# A nanobody against a Tetrasphaera VapC toxin

The target was a VapC family toxin from a type II toxin-antitoxin system of Tetrasphaera, and the binder was a nanobody, numbered sequentially along its chain. Every structure and binding outcome here was computed, and none was measured experimentally.

Target sequence: MIIETSALVSILLDEPESVRLTRAVSTANRRWLSVANYVEASVVLQRRFGTARLADVDRLCTALQISIRSVTPRMGDLAVQAHVRYGQGSGHPAGLNFGDCFAYALAMDSGQPLLFVGRDFARTDVPAAAW

Starting design: QVQLQESGGGLVQAGGSLRLSCTTSGLTTSNVVISWFRQAPGEEREFVGAIKAATGRTDYADSVKGRFTISRDNAKNTFYLQMNSLKTEDTAVYYCAALSLSLAPPSGKPYYWGQGTQVTVSS

Backbone model:
Amino acid sequence: MIIETSALVSILLDEPESVRLTRAVSTANRRWLSVANYVEASVVLQRRFGTARLADVDRLCTALQISIRSVTPRMGDLAVQAHVRYGQGSGHPAGLNFGDCFAYALAMDSGQPLLFVGRDFARTDVPAAAW
Amino acid sequence: QVQLQESGGGLVQAGGSLRLSCTTSGLTTSNVVISWFRQAPGEEREFVGAIKAATGRTDYADSVKGRFTISRDNAKNTFYLQMNSLKTEDTAVYYCAALSLSLAPPSGKPYYWGQGTQVTVSS
């Protein structure tokens, strides 16, 4: 299972879906997060709370046994292609942002389903994790 | 050390009610999710429902919605599964499981598990 920024932030901020998302993550066989999305989630917390909650990202990854994965040049190529097909400004209704493309790339490279909140990824060919 | 103990299992007639308890120790944070799972013989473990200790926010499996209710008593570190309108298919071993979102998990899996309590629903 690939966890991306929307899912991770929903758990960190205790959004209404947080209990369901936490269950999906904790019962998965593998739990991977792109380092790009780790940075993105950390920036979301920093913008809202300053430095006070930055440690929460690391604590959550440790608690849920989420492995932070490097971005390889191959994943960089996949992320570029994801932006060409589904990115903001491509004309495609998915409208993936910069961070979304790395989550897409990790999911496609690993063959694992993506856990996300919202509709953007649902409009792509990425396999969706049930939650 | 985190420990969970289930209680309240037993034999009940179909249509009846039963309340399970899960008492926790070693969980000192408010950032905990308590879950109930069940397992019938020869079947995979099935999610029943969960509660976030700090907020009381809940989630339920579709098979138990409207019949089962999870509640908490944070002062006693105890969580309850109220089971109403019981059916013979609810017969299983019921497990309490804890997920801390801020403590290091045990080796292997992120959940801490109780020992389970048997619930038997007779017709």

The nanobody sat across a largely helical surface. In CDR2, K52 formed a salt bridge with target D14, R57 rested on target P16 and V19, and D59 paired with target R23, which framework F47 also touched. In CDR3, L99 lay against target T22, S26 and L64, and L101 against target L60 and L64. Further along, P110 and Y111 covered target S26, while the loop's backbone hydrogen-bonded to target Q65.

## L99R/S100Q

The prediction was that L99R/S100Q greatly weakened binding. Binder L99 had occupied an uncharged patch, whereas S100 only grazed target A63. Burying arginine's charge there could be costly, but the variant could not be placed reliably, so the cause remained uncertain. The starting design stayed.

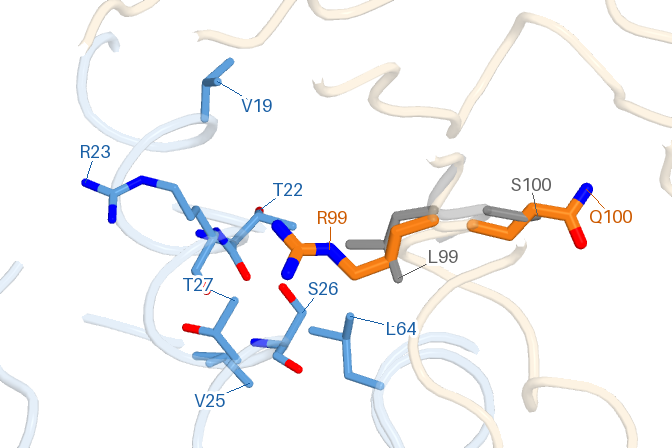
L99R/S100Q laid onto the earlier pose near target T22, S26 and L64, with old side chains gray, new ones orange and target residues blue. In every panel, a dashed line is a polar contact in that particular model; the text counts only contacts that most of the models share.

## K52R

Under K52R, predicted affinity rose, and this variant became the current lead. Arginine kept lysine's packing and salt bridge with target D14, although some packing elsewhere, on target V19 and L64, was lost. Its broad guanidinium group may suit the carboxylate better, but the contacts alone did not explain the gain.

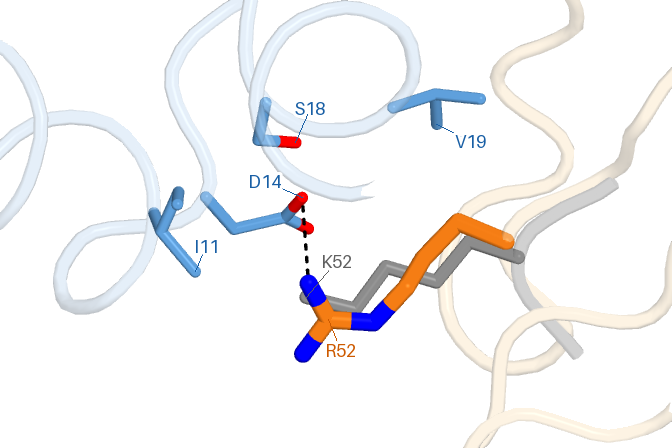
K52R beside target I11, D14, S18 and V19.

## A104S/K109E

The A104S/K109E variant was expected to bind about as tightly as the current lead and was not kept. In CDR3, position 104 gave up its packing on target T62, and position 109 lost a backbone hydrogen bond to target Q65. Both contacts appeared dispensable, and the charge reversal was tolerated.

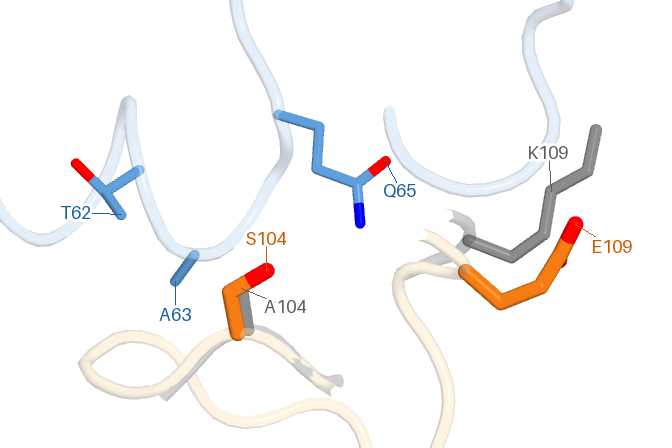
A104S/K109E near target T62, A63 and Q65.

## L99F/K109R

In the model, L99F/K109R strongly disfavored binding and was discarded. No dependable pose emerged. Since position 109 had accepted glutamate, suspicion fell on F99, whose rigid ring might not fit where leucine had met target T22, S26 and L64.

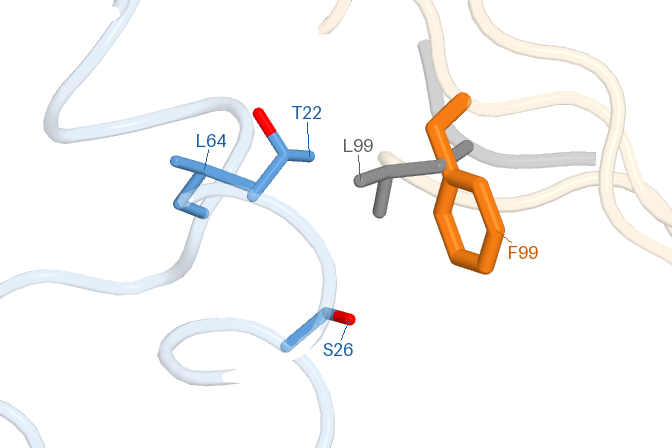
L99F near target T22, S26 and L64.

## A50L/L103V

The computed consequence of A50L/L103V was much weaker binding, so neither mutation was retained. Binder A50 in CDR2 had only brushed target V19, as L103 in CDR3 had target A63. A larger residue at 50 might crowd the interface, but without a credible pose this remained conjecture.

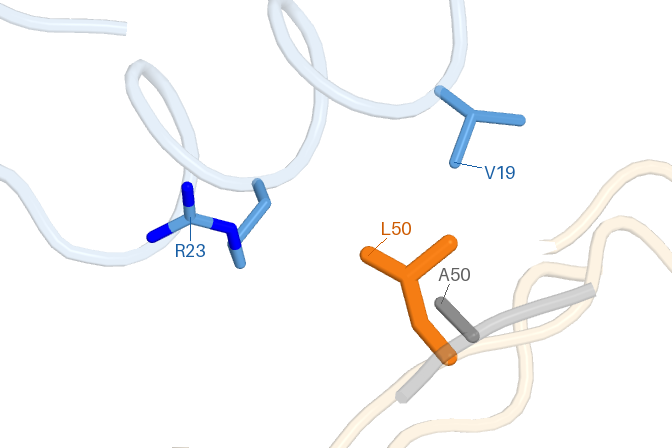
A50L near target V19 and R23.

## V33I/R57Y

V33I/R57Y was predicted to strengthen binding greatly and became the current lead. In CDR1, valine had made no lasting contact, whereas the longer isoleucine reached target V19 and T22. At 57, arginine's salt bridge and hydrogen bond with target D14 gave way to tyrosine lying against target E15 and P16. Binder T55 also replaced R52 in packing on D14. Aromatic rings pair well with proline, although this variant could not apportion the credit.

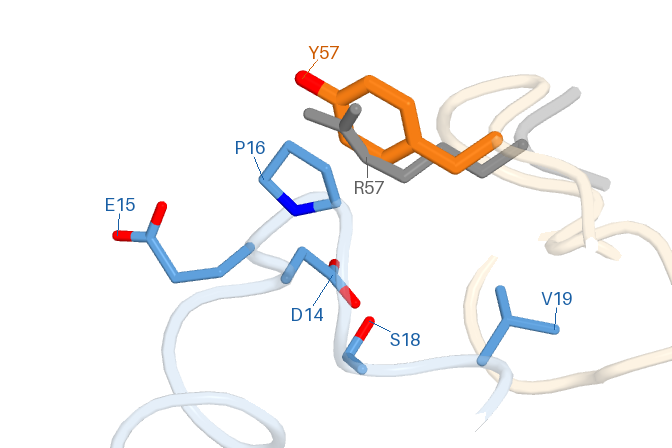
R57Y beside target D14, E15 and P16.

## L99I/L103R

With L99I/L103R, modelled affinity moved upward, giving a new lead. I99 retained target T22 and S26 but released L64, while binder P110 gained contact with target L64 and R31. R103, like leucine before it, scarcely met target A63. CDR3 may have settled more favorably, though neither mutation was tested alone.

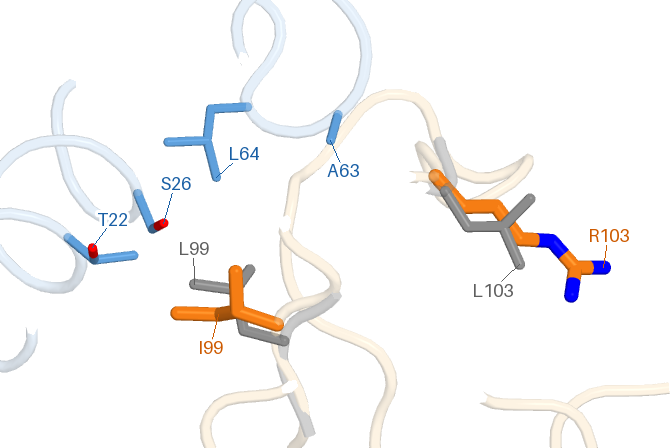
L99I/L103R near target T22, S26, A63 and L64.

## T55S/P110L

The T55S/P110L variant was expected to bind more tightly than the current lead and replaced it. In CDR2, threonine had merely packed against target D14, whereas S55 hydrogen-bonded to it through both backbone and side chain. Binder R52 gained hydrogen bonds to target S18 and the backbone of I11. In CDR3, L110 kept target S26 and L64 and exchanged R31 for Q65. The richer polar network was a plausible source of the gain, as was leucine's fit.

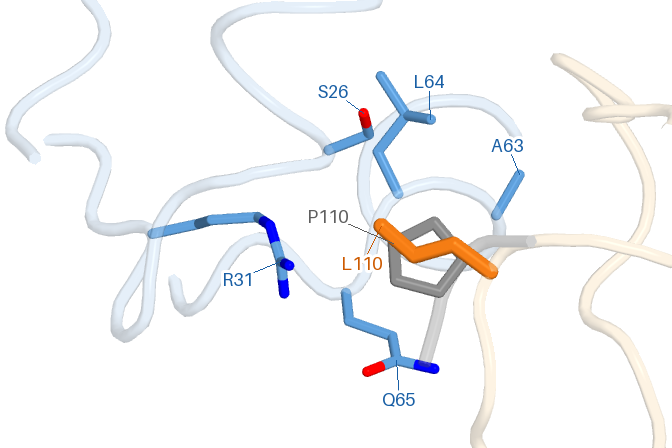
P110L near target S26, R31, L64 and Q65.

## Y57D/A104V

Y57D/A104V sharply disfavored binding in the prediction and was dropped. Tyrosine had spanned target D14, E15 and P16, but aspartate reached only P16, and binder S55 lost its hydrogen bonds to D14. A negative charge beside these acidic residues probably outweighed the new packing of V104 on target T62 and A63.

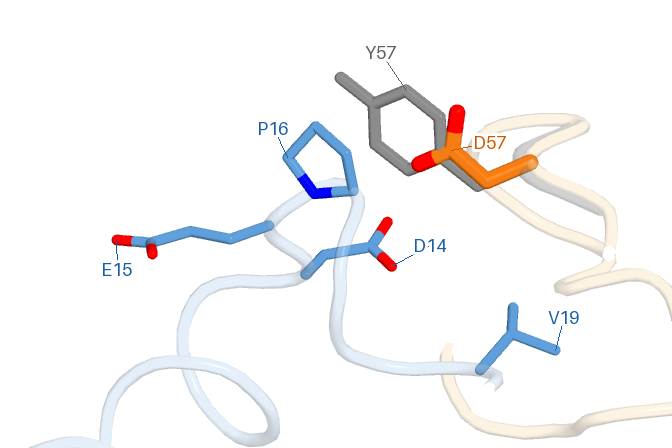
Y57D beside target D14, E15 and P16.

## G108S/L110M

The modelled result of G108S/L110M was essentially preserved binding, and the lead stood. Binder position 108 lost its backbone hydrogen bond to target Q65, while M110 kept leucine's contacts and added target R31. Binder P105 also settled against target A63 and Q65. These changes may have offset one another, or each may have mattered little.

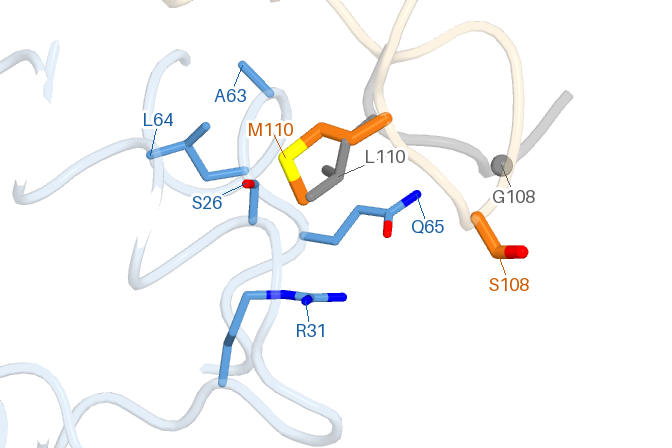
G108S/L110M near target S26, R31, L64 and Q65.

## I33V/P105W

I33V/P105W was predicted to leave binding about the same and was not adopted. The shorter V33 drew back from target V19 and T22, and W105 found no stable partner where proline had skimmed target A63. This suggested that the earlier V33I/R57Y gain owed more to tyrosine.

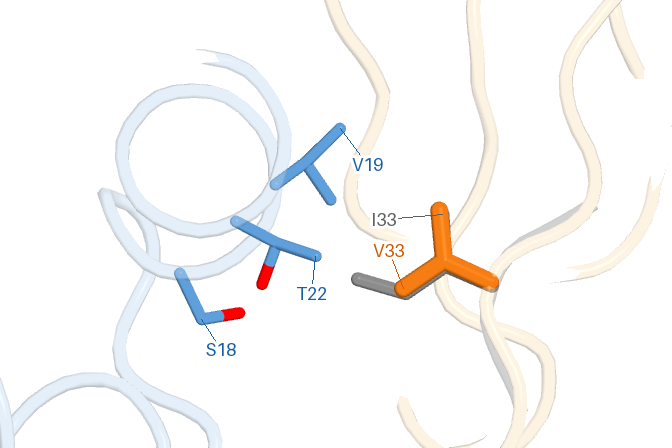
I33V near target S18, V19 and T22.

## S102I/L110I

Under S102I/L110I, computed affinity hardly moved, and the lead was unchanged. Binder I102 lay against target R59 as serine had, and I110 reproduced leucine's contacts with target S26, L64 and Q65. Position 110 thus seemed to accept several aliphatic shapes.

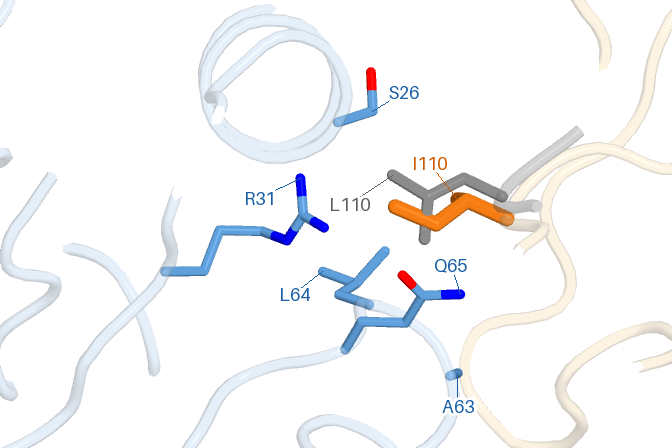
L110I near target S26, L64 and Q65.

## Y57M/A104M

The Y57M/A104M variant was expected to bind less tightly than the current lead and was set aside. M57 retained target P16 but lost D14 and E15, while M104 stayed as peripheral as alanine. A flexible chain probably could not replace the ring's broad face.

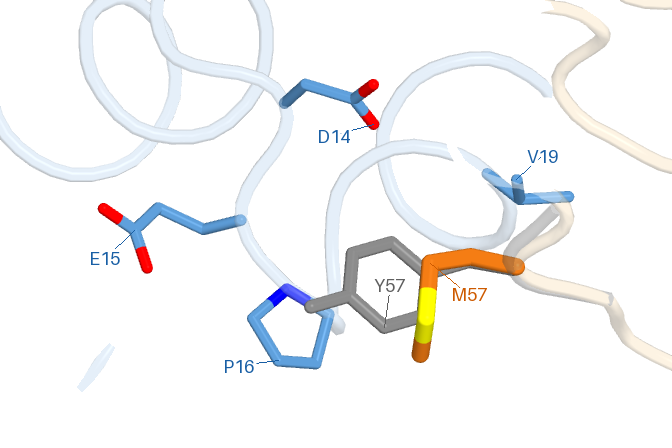
Y57M beside target D14, E15 and P16.

## I51V/L101D

I51V/L101D heavily disfavored predicted binding and was not carried forward. Position 51 in CDR2 had hardly touched the target, but L101 had covered target I11, L60 and L64. Aspartate offered only a backbone hydrogen bond to L60, and binder R52 and S55 also lost hydrogen bonds. Putting a carboxylate on this hydrophobic patch was the likely cause.

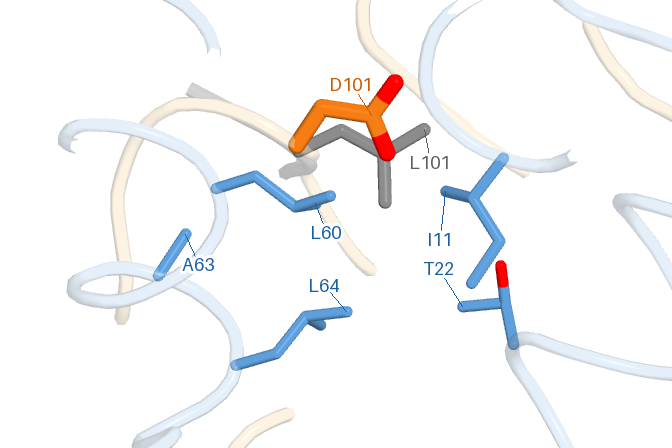
L101D near target I11, L60 and L64.

## I51V/S102D

The computed consequence of I51V/S102D was roughly unchanged binding, so the lead remained. Binder V51 grazed target V19, and D102 packed on target R59 like serine, without forming a salt bridge. The tolerance of I51V here further implicated L101D in the preceding loss.

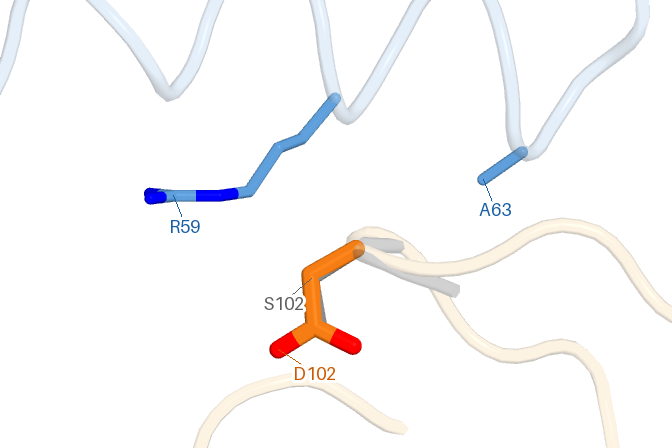
S102D near target R59 and A63.

## R52Q/Y111W

The prediction was that R52Q/Y111W weakened binding, and it was not kept. Binder W111 preserved tyrosine's packing and hydrogen bond with target S26. Q52 hydrogen-bonded to target D14 but surrendered the salt bridge and the bonds to target I11 and S18, while binder S55 lost its hold on D14. The loss therefore probably arose at 52.

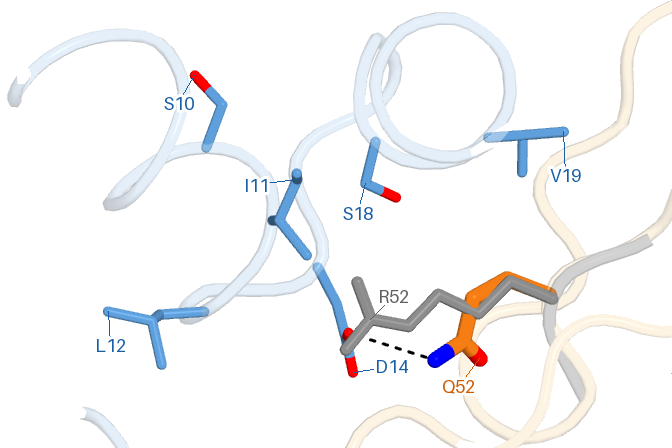
R52Q near target I11, D14, S18 and V19.

## Y57M/L101I

Under Y57M/L101I, modelled affinity fell, and the lead was retained. Methionine again kept only target P16, while binder I101 held target I11 and L60 but lost L64. Weaker predicted binding in both variants carrying Y57M pointed to the missing ring, leaving the effect of L101I unresolved.

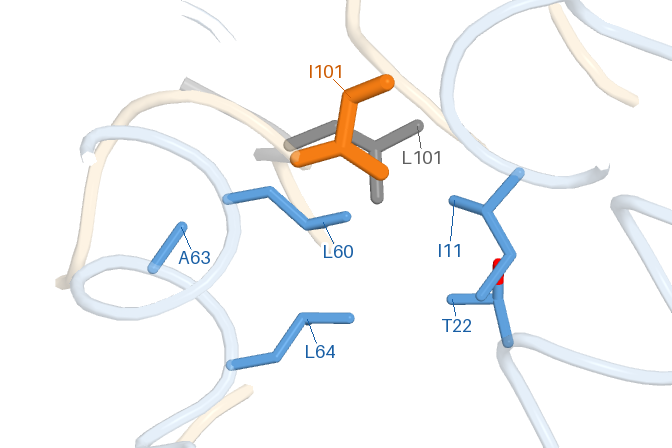
L101I near target I11, L60 and L64.

## The final design

The best design overall carried V33I, K52R, T55S, R57Y, L99I, L103R and P110L. Its interface was modelled with confidence, and its predicted binding was far stronger than that of the start.

Final design: QVQLQESGGGLVQAGGSLRLSCTTSGLTTSNVIISWFRQAPGEEREFVGAIRAASGYTDYADSVKGRFTISRDNAKNTFYLQMNSLKTEDTAVYYCAAISLSRAPPSGKLYYWGQGTQVTVSS

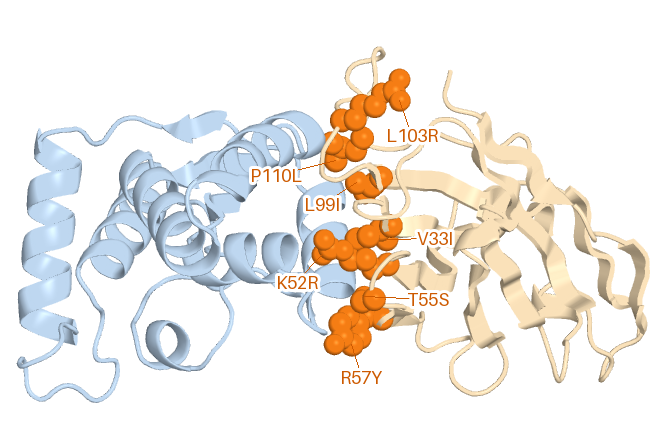
The whole final complex, with the target pale blue, the binder pale orange and the side chains that differ from the start as orange spheres.

## What this target wants

Around target D14, E15 and P16, the predictions favored a binder with arginine at 52, a small hydrogen-bonding residue at 55 and tyrosine at 57. On the neighboring uncharged surface, they favored aliphatic side chains: isoleucine at 99 against target T22, leucine at 101 against target I11, L60 and L64, and leucine, isoleucine or methionine at 110. Binder F47, D59 and Y111 completed the interface, while positions 102, 104, 105 and 109 appeared permissive.

Since most mutations came in pairs, the cautions are inferences. The predictions argued against aspartate at 57 or 101, methionine at 57, glutamine at 52, arginine or phenylalanine at 99, and possibly added bulk at 50.